The target is a TIR domain-containing protein from pecan (Carya illinoinensis), and the sequence shown may be only one domain of it. TIR domains are best known as signalling modules in plant immune receptors. The binder is a minibinder of 65 residues that folds into three helices.

Target sequence: MTVFLSFRGANKNFTDHLYSALMRVGIHTFRDDGELPRGGNISTELQKAIHGSKISIVVFSKGYADSKWCLNELVEITHRAKIGVQTLFPIFYHVDTSNIRKQTGTFADAFARHEEQFQNDMERVKGWRAALRDASSHSGWDIKEVANGYYASFSCFFLHFLSFICFKFLSKFYKIERTKIGLTEQVAFG

Starting binder sequence: PDLTPEQYGDKLEEEYGITAEETIEIMNTYSKEFQKHMEALEKGQSEENKQAFFDFMKEAKEKLN

Predicted starting complex, target first:
């Protein structure tokens, strides 16, 4: 039973908490940090992971669009959500959704670089822009920046609740025993 | 007594008829108010805070009809 988690490393503390909460309720989570360099046939393995998931959680950060890796994933995720085979759950981490929709601020800077780099493949860049606009049209969970870890405190309860709601939703597709929430999560957190 | 996050999910479905899919929809549609209730519960699960959360979820489901 798999959730696909798309993010870029600047929000690692938050995404580590989310990953741990999902694992605690028995949801295998594929974490794809678009900041990490990858070789070769990464998109094939990523497509298998995305296609094996009923829920994709996309953590948007200020640097998300700098990664063509994240943008390629987002194109696939938004397509699957549009055709109704996957649920997209966006988390807007310290970003305004209007910046994503209008592609302003750090998103404008990222696309200026992409347009320069991909001058002979502007259809790809247009596809990336379209996927961002589509994802920003989702109502999602908005995480505002707060001082010194306060968001982490209230986020732990919410992330556990979200993880369990994902488990309940997924259980109708993957005949899952709910009673075996594992001791391995205690070791993993400890 | 404090409820676990799992017990909240179970009570929503079993007592209020709010499915996991509906819960996700409410979290997305009324995210600001949902976050306020999650904050309150995380600080302390008084009977008042618990009932306020369930009342909110019931009202949110009715609004989505």
């Amino acid at each position: 039973m798999t959730v696909f988690l798309s993010f870029r490393g600047a929000n690692k503390n938050f995404t580590d908490h989310l990953y741990s909460a999902l694992m605690r309720v028995g949801i295998h989570t594929f974490r794809d940090d678009g900041e990490l360099p990858r070789g070769g046939n990464i998109s094939t393995e990523l497509q298998k992971a995305i296609h094996g998931s009923k829920i994709s959680i996309v953590v948007f950060s200020k640097g998300y669009a700098d990664s063509k890796w994240c943008l390629n994933e987002l194109v696939e995720i938004t397509h699957r959500a549009k055709i109704g085979v996957q649920t997209l759950f966006p988390i807007f981490y310290h970003v305004d959704t209007s910046n994503i929709r209008k592609q302003t601020g750090t998103f404008a800077d990222a696309f200026a670089r992409h347009e320069e780099q991909f001058q002979n493949d502007m259809e790809r860049v247009k596809g990336w822009r379209a996927a961002l606009r589509d994802a920003s049209s989702h109502s999602g969970w908005d995480i505002k920046e707060v001082a010194n870890g306060y968001y982490a405190s209230f986020s732990c309860f919410f992330l556990h609740f979200l993880s369990f709601i994902c488990f309940k939703f997924l259980s109708k597709f993957y005949k899952i025993e709910r009673t075996k929430i594992g001791l391995t999560e205690q070791v993993a957190f400890g | 007594p404090d409820l676990t996050p799992e017990q909240y999910g179970d009570k929503l479905e079993e007592e209020y008829g709010i499915t996991a899919e509906e819960t996700i929809e409410i979290m997305n549609t009324y995210s600001k108010e949902f976050q306020k209730h999650m904050e309150a519960l995380e600080k302390g699960q008084s009977e008042e805070n618990k009932q306020a959360f369930f009342d909110f979820m019931k009202e949110a489901k009715e609004k989505l009809n």

The site on the target is rich in aromatic side chains. One helix supplies Phe157, Phe158, His160, Phe161, Phe164, Ile165, Lys168, Phe169 and Lys172. Strand residues Leu88, Phe89, Trp141 and Asp142 lie at the site too, along with loop residues Ser139, Gly140 and Ser155. It is therefore mostly greasy, with two lysines and some exposed backbone offering polar partners.

The structures are computed models, and whether a substitution strengthens, weakens or preserves binding is also a computed judgement, not a measurement. Each mutant is compared with the template, the best design so far, which at first is the starting binder.

## Thr29→Asn

Q: Thr29 sits in the binder's second helix. What happens when this small polar residue becomes Asn, another polar one?

A: The mutant ranks about level with the template, which stays as it is. Thr29 only grazes target Ser139, and Asn29 has no lasting contact of its own. Nearby, the backbone of binder Asn28 gains a hydrogen bond with the backbone of Ser139, while binder Glu42 stops packing against Phe157. Position 29 probably matters little because it sits at the margin of the contact.

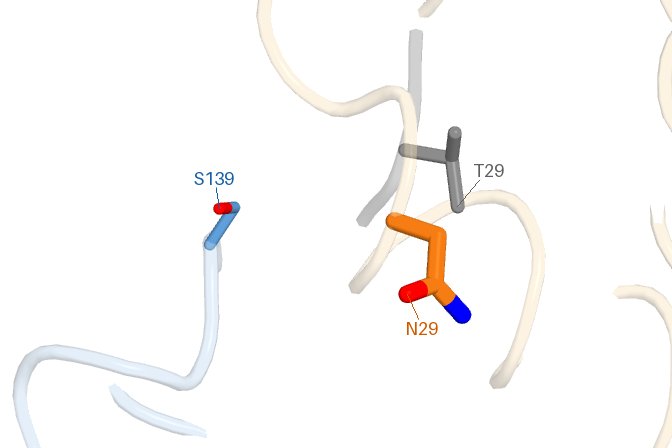
Thr29→Asn near target Ser139, with the old side chain gray, the new one orange and the target's residue blue. The close-ups each come from a single predicted structure, whose polar contacts are dashed; the text goes by what most predictions agree on, which may be fewer bonds.

## Asp10→Glu with Ala20→Leu

Q: One substitution lengthens an acid in the first helix, and the other enlarges a small residue in the second. Where does the pair rank?

A: Far lower, so the template is kept. In it, Asp10 packs on Phe164 and forms salt bridges with Lys168 and Arg178 of the target, while Ala20 rests on Lys168 and Phe169. The mutant's modelled pose is too uncertain to compare contacts. The larger Leu20 may crowd a tight spot, but the two substitutions are not separated here.

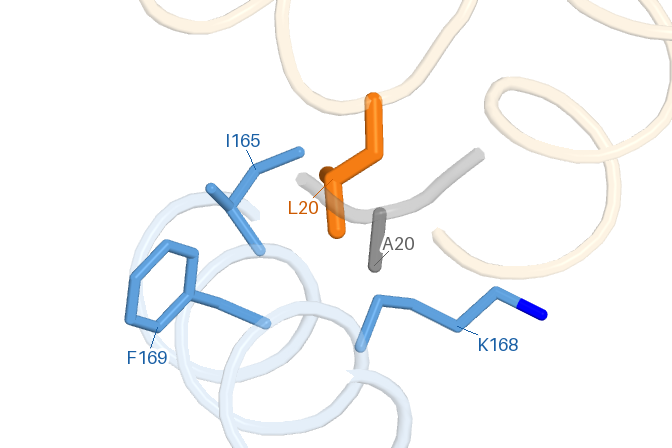
Ala20→Leu beside target Ile165, Lys168 and Phe169.

## Pro5→Ser with Phe34→Tyr

Q: Pro5 opens the first helix and Phe34 lies in the third. What if both become more polar?

A: Predicted affinity is far lower, and neither substitution is carried forward. Pro5 packs on Phe157, His160 and Phe161 of the target, and Phe34 on Trp141, Phe158 and Phe161. No reliable pose emerges for the mutant, so its new contacts stay unknown. Adding polarity to two greasy contacts is a plausible cost, though the blame cannot be divided.

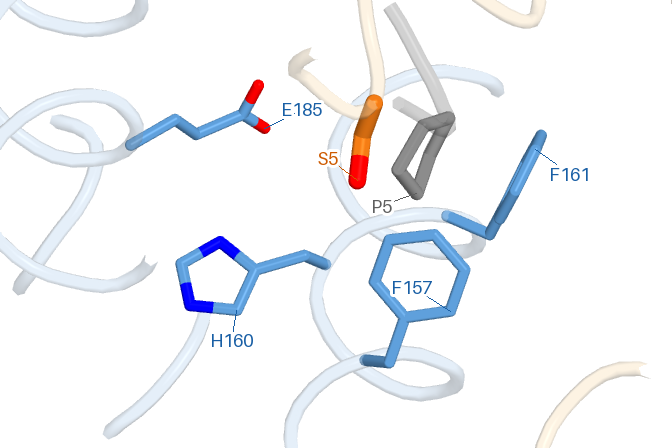
Pro5→Ser beside target Phe157, His160, Phe161 and Glu185.

## Asp10→Asn with Leu41→Val

Q: Here Asp10 loses its charge, and Leu41, in the third helix, is trimmed slightly. Does the pair help or hurt?

A: The mutant ranks higher and becomes the new template, carrying Asn10 and Val41. Asp10's salt bridges to target Lys168 and Arg178 give way to a single hydrogen bond from Asn10 to Lys168, with the packing on Phe164 kept. Val41 merely brushes Phe157, where Leu41 packed on it. On paper contacts are lost, so they do not explain the gain, nor do they show which substitution brings it.

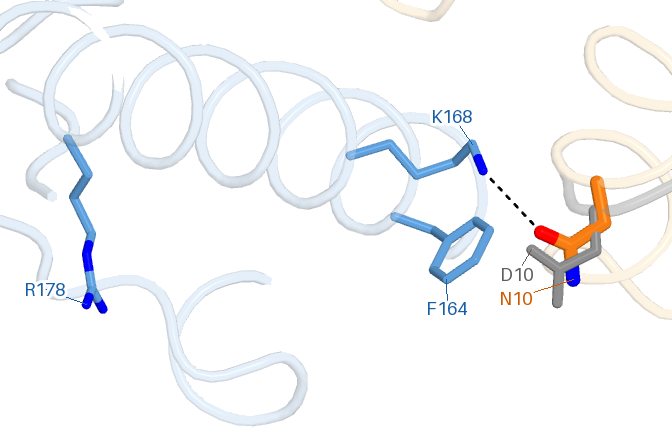
Asp10→Asn beside target Phe164, Lys168 and Arg178.

## Asn10→Glu with Ser31→Ile

Q: Position 10 regains a negative charge on a longer side chain, and Ser31, at the start of the third helix, becomes greasy. How does this fare?

A: It ranks far lower; Asn10 and Ser31 stay. In the template, Asn10 packs on target Phe164 and hydrogen-bonds to Lys168, while Ser31 packs on Ser139 and Gly140 and hydrogen-bonds to the backbone of Gly140. The model does not settle on a trustworthy pose for the mutant. Ile31 cannot make Ser31's side-chain hydrogen bond, which may contribute, but Glu10 arrives at the same time.

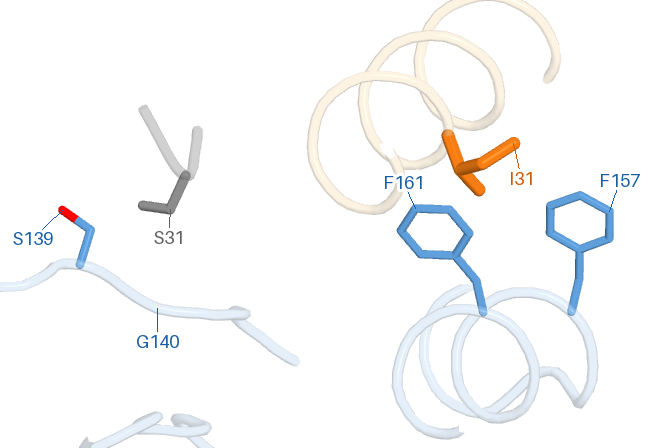
Ser31→Ile, laid onto the earlier design's pose, near target Ser139, Gly140, Phe157 and Phe161.

## Glu6→Pro with Met38→Trp

Q: Glu6 is in the first helix and Met38 in the third. What follows when one becomes Pro and the other a large aromatic?

A: Predicted affinity drops a long way, and the template is unchanged. Its Glu6 packs on target His160 and Phe164 and hydrogen-bonds to His160; its Met38 packs on Trp141, Phe157 and Phe161. The mutant yields no dependable pose. Pro6 lacks the acid that reaches His160, a possible part of the loss, but Trp38 could equally be responsible.

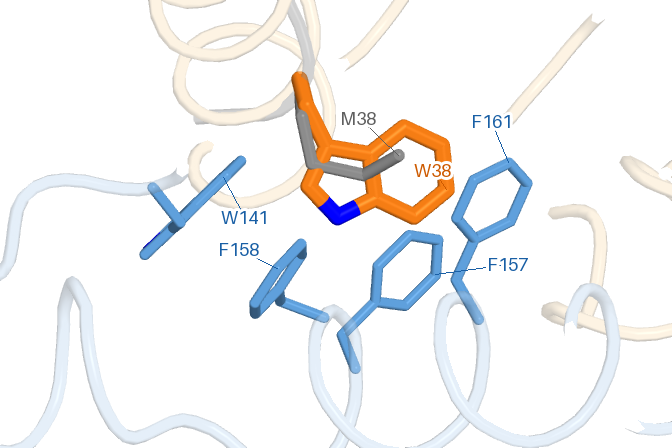
Met38→Trp, laid onto the earlier design's pose, near target Trp141, Phe157, Phe158 and Phe161.

## Met27→Leu

Q: Met27 lies in the second helix. Is Leu, also greasy but differently shaped, a fair replacement?

A: No: the mutant ranks lower, and Met27 remains. Met27 packs on Phe89, Phe158 and Phe161 of the target, whereas Leu27 packs on Trp141 in a pose that has shifted. Binder Asn28 trades its hydrogen bond to the backbone of Leu88 for one to the backbone of Asp142 and leaves Phe89, and Ser31 leaves Ser139. Greasiness alone seems not to be enough here; the longer Met probably suits this aromatic cluster better.

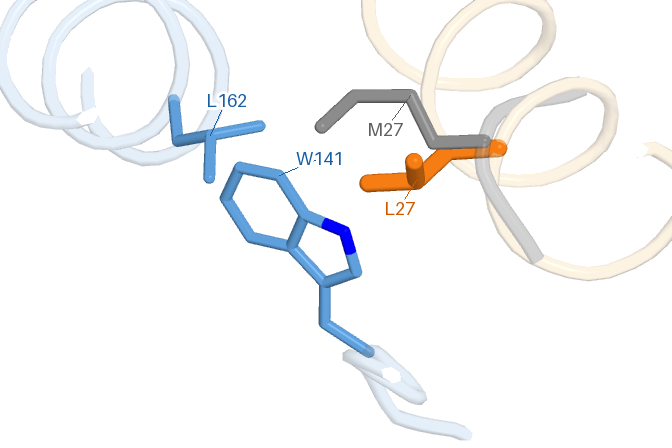
Met27→Leu near target Trp141 and Leu162, with the old binder laid onto the new pose.

## Ser31→Phe with Val41→Trp

Q: Both substitutions fall in the third helix, and both bring in large aromatics. Does the added bulk pay?

A: The mutant ranks far lower and is set aside. Ser31 packs on target Ser139 and Gly140 and hydrogen-bonds to the backbone of Gly140, while Val41 just skims Phe157. No pose is clear enough to show what the new aromatics touch. Their size may be hard to accommodate, but which one does the harm is not resolved.

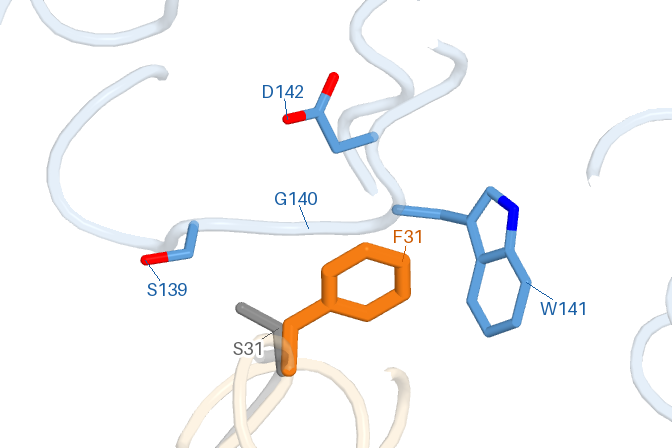
Ser31→Phe, laid onto the earlier design's pose, near target Ser139, Gly140, Trp141 and Asp142.

## Asn28→Gln with Met38→Phe

Q: Asn28, in the second helix, gains length but keeps its amide, and Met38, in the third, becomes aromatic. Where does this mutant land?

A: It ranks higher, so Gln28 and Phe38 join the template. Gln28 keeps what Asn28 has, packing on target Phe89 and a hydrogen bond to the backbone of Leu88. Phe38 holds Trp141, Phe157 and Phe161 and adds Phe158. Elsewhere, Glu42 gains a hydrogen bond to the backbone of Phe158, while Ser31 loses the one to the backbone of Gly140. An aromatic ring among aromatic neighbours likely helps, though Gln28 may share the credit.

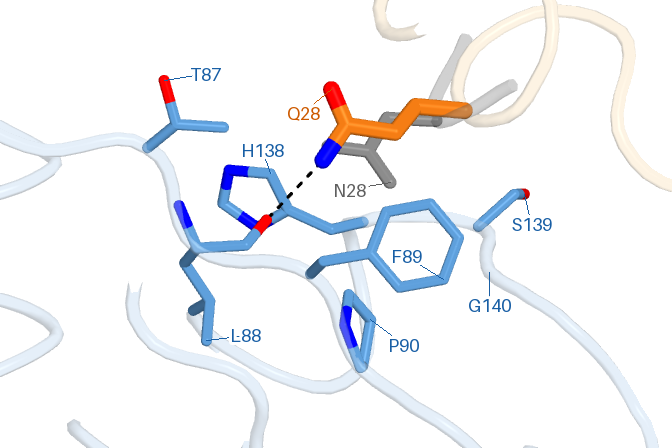
Asn28→Gln near target Thr87, Leu88, Phe89, Pro90, His138, Ser139 and Gly140.

## Thr4→Phe

Q: Thr4 sits in the loop before the first helix. Can a large aromatic find something to hold there?

A: Apparently not; predicted affinity is far lower, and Thr4 stays. In the template it makes only slight contact with target Phe157. The mutant has no pose firm enough to interpret, so the contacts leave the size of the fall unexplained. A bulky greasy side chain may simply fit poorly at this edge.

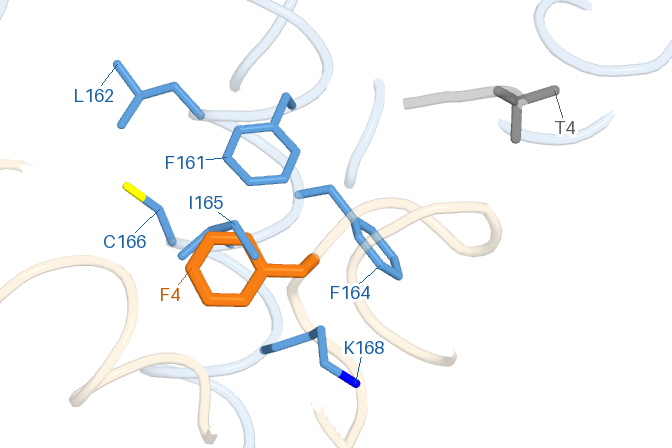
Thr4→Phe, laid onto the earlier design's pose, near target Phe161, Leu162, Phe164, Ile165, Cys166 and Lys168.

## Glu6→Ser with Ser31→Leu

Q: Glu6, in the first helix, shrinks and loses its charge, while Ser31, in the third, becomes greasy. What is the result?

A: The pair ranks far lower, and the template keeps both original residues. Glu6 packs on target His160 and Phe164 and hydrogen-bonds to His160; Ser31 packs on Ser139 and Gly140. Once more the model offers no pose worth reading in detail. Leu31 puts a greasy group where a small polar one sits, a possible cause, but the loss of Glu6 is tangled up with it.

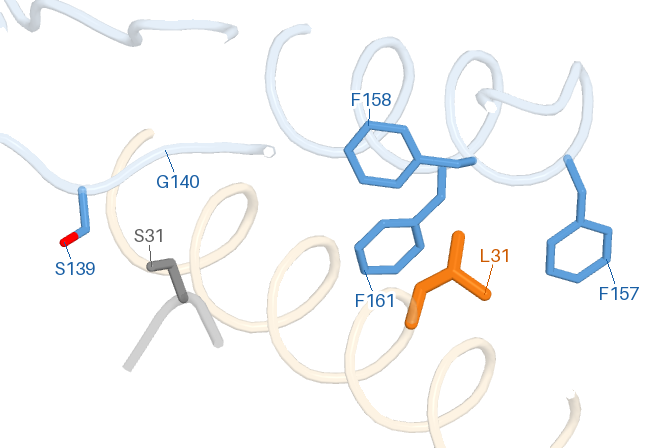
Ser31→Leu, laid onto the earlier design's pose, near target Ser139, Gly140, Phe157, Phe158 and Phe161.

## Gln35→Phe

Q: Gln35 is in the third helix. What if its amide is exchanged for an aromatic ring?

A: The mutant ranks lower, and Gln35 is retained. Gln35 packs on target Trp141 and Asp142 and hydrogen-bonds to the backbone of Asp142. Phe35 packs on Trp141, Val146, Tyr151 and Phe158 instead. Around it, Met27 loses Phe161, and both Phe34 and Phe38 lose Trp141. The new greasy contacts probably do not repay the lost hydrogen bond, which Phe's side chain cannot make.

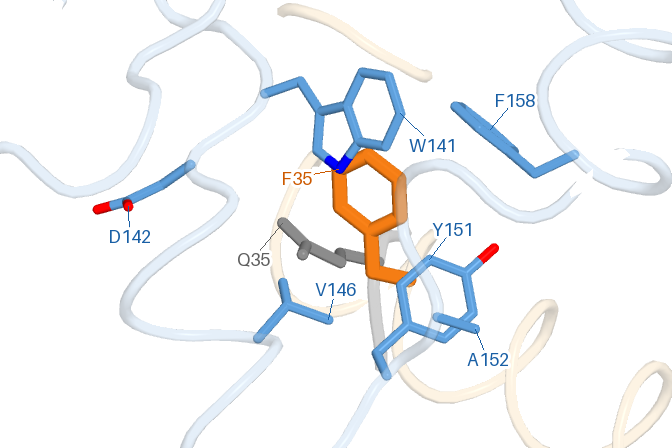
Gln35→Phe near target Trp141, Asp142, Val146, Tyr151, Ala152 and Phe158.

## Glu13→Tyr with Ile24→Thr

Q: An acid in the first helix becomes aromatic, and a greasy residue in the second becomes polar. How does the mutant compare?

A: Far lower, with neither substitution kept. Glu13 packs on target Lys168 and forms a salt bridge with it; Tyr13 has no lasting contact. Ile24 packs on Ile165 and Phe169, while Thr24 only skims them and Thr87. Asn10 also loses its hydrogen bond to Lys168, though the backbone of Gln28 gains one to Ser139. Losing Glu13's charge opposite a lysine is a likely cost, but Thr24 weakens its own contacts too.

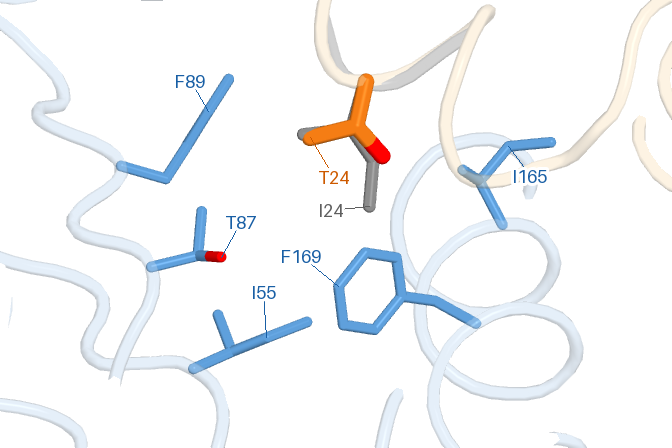
Ile24→Thr near target Ile55, Thr87, Phe89, Ile165 and Phe169.

## Pro5→Phe with Ala20→Thr

Q: Pro5 becomes a large aromatic and Ala20 a slightly bigger polar residue. Does either change of size pay off?

A: Together they rank far lower, and the template stands. Phe5 keeps Pro5's packing on target Phe157, His160 and Phe161 and adds Phe164; Thr20 keeps Ile165, Lys168 and Phe169. But Glu6 loses its packing on His160 and its hydrogen bond to it, and Glu13 swaps packing on Lys168 for a salt bridge with Lys172. The disturbed acids may matter, yet such modest changes hardly account for so large a drop.

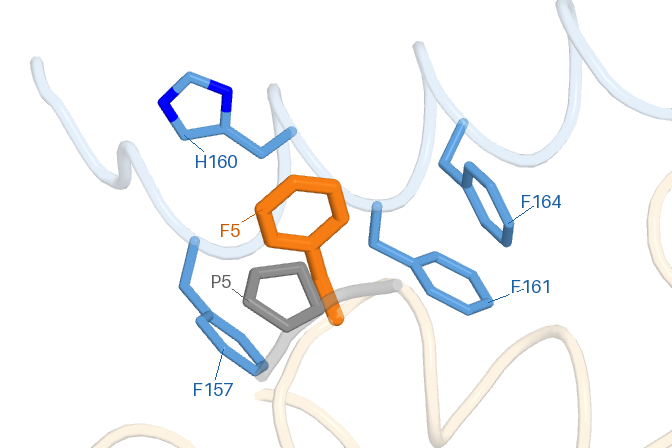
Pro5→Phe near target Phe157, His160, Phe161 and Phe164.

## Gln35→Glu

Q: Gln35 now becomes Glu, close in size but negatively charged. Is the charge tolerated?

A: Not well: predicted affinity is lower, and Gln35 stays. Glu35 still packs on target Trp141, but it loses Asp142 and the hydrogen bond to that residue's backbone. Ile24 gains Phe89, while Met27 loses it and Phe38 loses Trp141. A negative side chain near the acidic Asp142 is probably unwelcome.

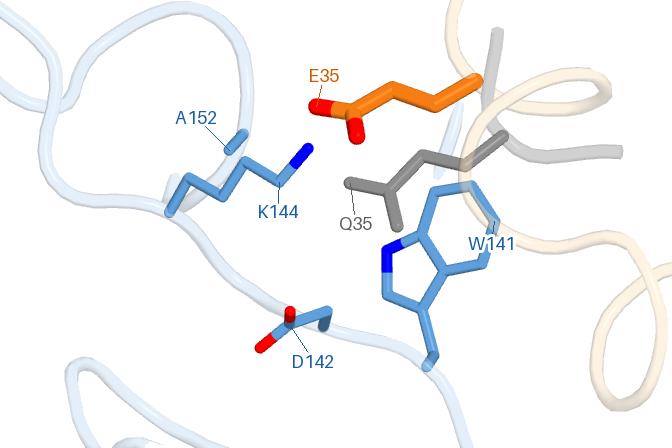
Gln35→Glu near target Trp141, Asp142, Lys144 and Ala152.

## Ala20→Leu with Lys43→Ser

Q: Leu is placed at position 20, this time alongside Lys43→Ser near the end of the third helix. What happens?

A: The mutant ranks far lower, so Ala20 and Lys43 remain. Leu20 touches the same target residues as Ala20: Ile165, Lys168 and Phe169. Neither Lys43 nor Ser43 has a lasting contact. Glu13, however, stops packing on Lys168, and Thr23 leaves Phe161. Leu20's extra size may push its neighbours aside, but Ser43 is not formally cleared.

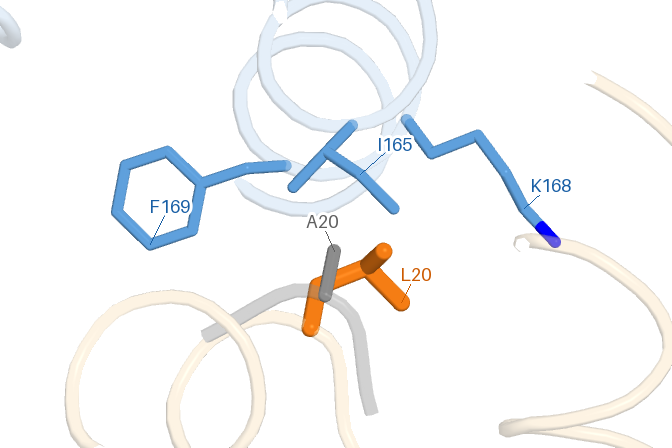
Ala20→Leu near target Ile165, Lys168 and Phe169.

## Phe38→Tyr with Glu42→Gln

Q: Both residues are in the third helix. Phe38 gains a hydroxyl, and Glu42 becomes its neutral counterpart. Do the changes help?

A: The mutant ranks lower, and the template keeps Phe38 and Glu42. Tyr38 gains hydrogen bonds to target Ser155 and to the backbone of Phe158 but loses its packing on Phe161. Gln42 keeps Glu42's hydrogen bond to Ser155 but loses the packing on Phe157 and the bond to the backbone of Phe158. Ser31 regains a hydrogen bond to the backbone of Gly140. The new polar contacts perhaps fail to offset the lost ones, with neither substitution singled out.

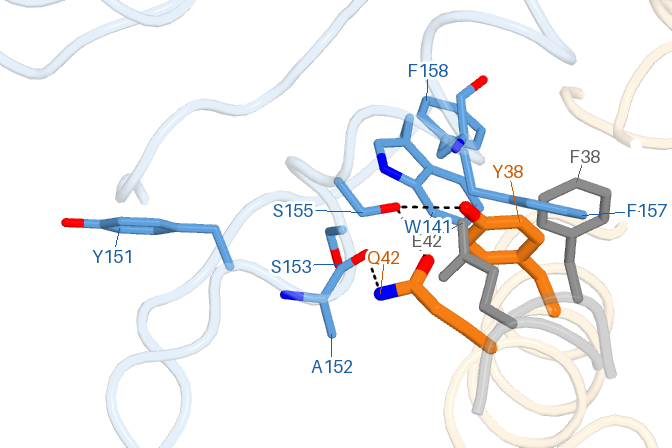
Phe38→Tyr and Glu42→Gln near target Trp141, Tyr151, Ala152, Ser153, Ser155, Phe157 and Phe158.

## Glu25→Asp

Q: Glu25 is in the second helix. What does one carbon less, with the charge unchanged, do?

A: The mutant ranks higher, and Asp25 enters the template. Neither Glu25 nor Asp25 has a lasting contact with the target, and no other contact changes. The interface offers no explanation for the gain.

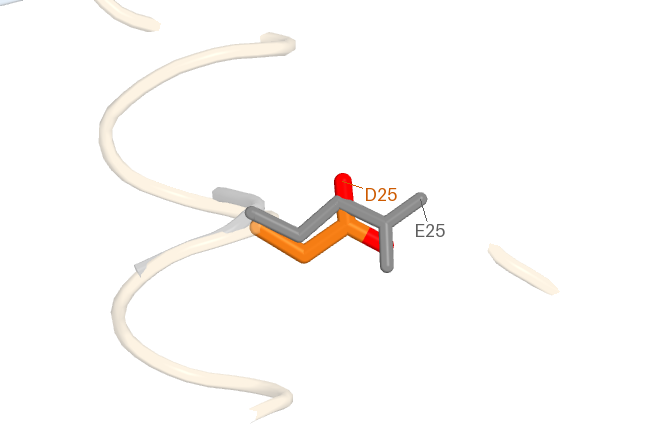
Glu25→Asp, with no target residue close enough to be drawn.

## The best design and what the target wants

The last template is the best overall, and it ranks far higher than the starting binder. It carries Asn10, Asp25, Gln28, Phe38 and Val41.

Final binder sequence: PDLTPEQYGNKLEEEYGITAEETIDIMQTYSKEFQKHFEAVEKGQSEENKQAFFDFMKEAKEKLN

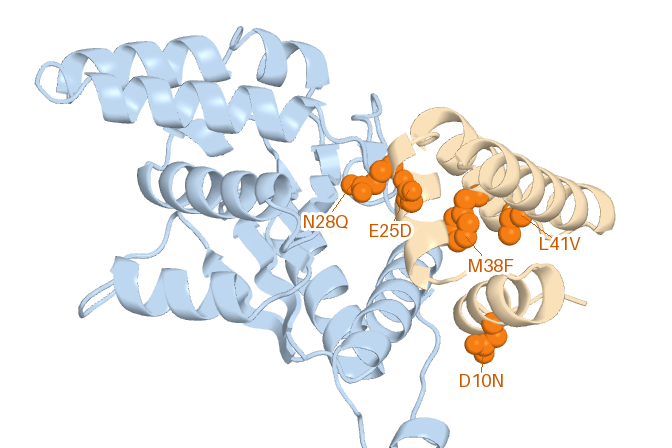
The whole final complex, with the target pale blue, the binder pale orange and the side chains that differ from the start as orange spheres.

The predictions favor a greasy core set against the target's aromatic helix. Met27 is the clearest case, since Leu alone ranks lower there. At position 38, Phe appears in a gain, while Trp and Tyr appear in losses, though always with a partner substitution. Pro5, Ile24 and Phe34 also belong to this core, and every pair that alters one of them ranks far lower.

Polar residues do best where they have a definite partner. Gln35 is well supported: it reaches the backbone of Asp142, and both Phe and Glu, each tried alone, rank lower. Gln28 reaches the backbone of Leu88 and Ser139. Glu13 and Glu21 face Lys168 and Lys172, so acids look suitable there, though Glu21 is never varied. At position 10, neutral Asn appears in a gain and Glu in two large losses, all in pairs.

Small residues seem to suit positions 20 and 31. Leu or Thr at 20, and Ile, Phe or Leu at 31, all occur in mutants that rank far lower, but never alone. Phe at position 4 does fail alone, so bulk at that edge is best avoided. Finally, Asp25 is a reminder that a predicted gain can come without any visible contact, and that a contact count is not a full explanation.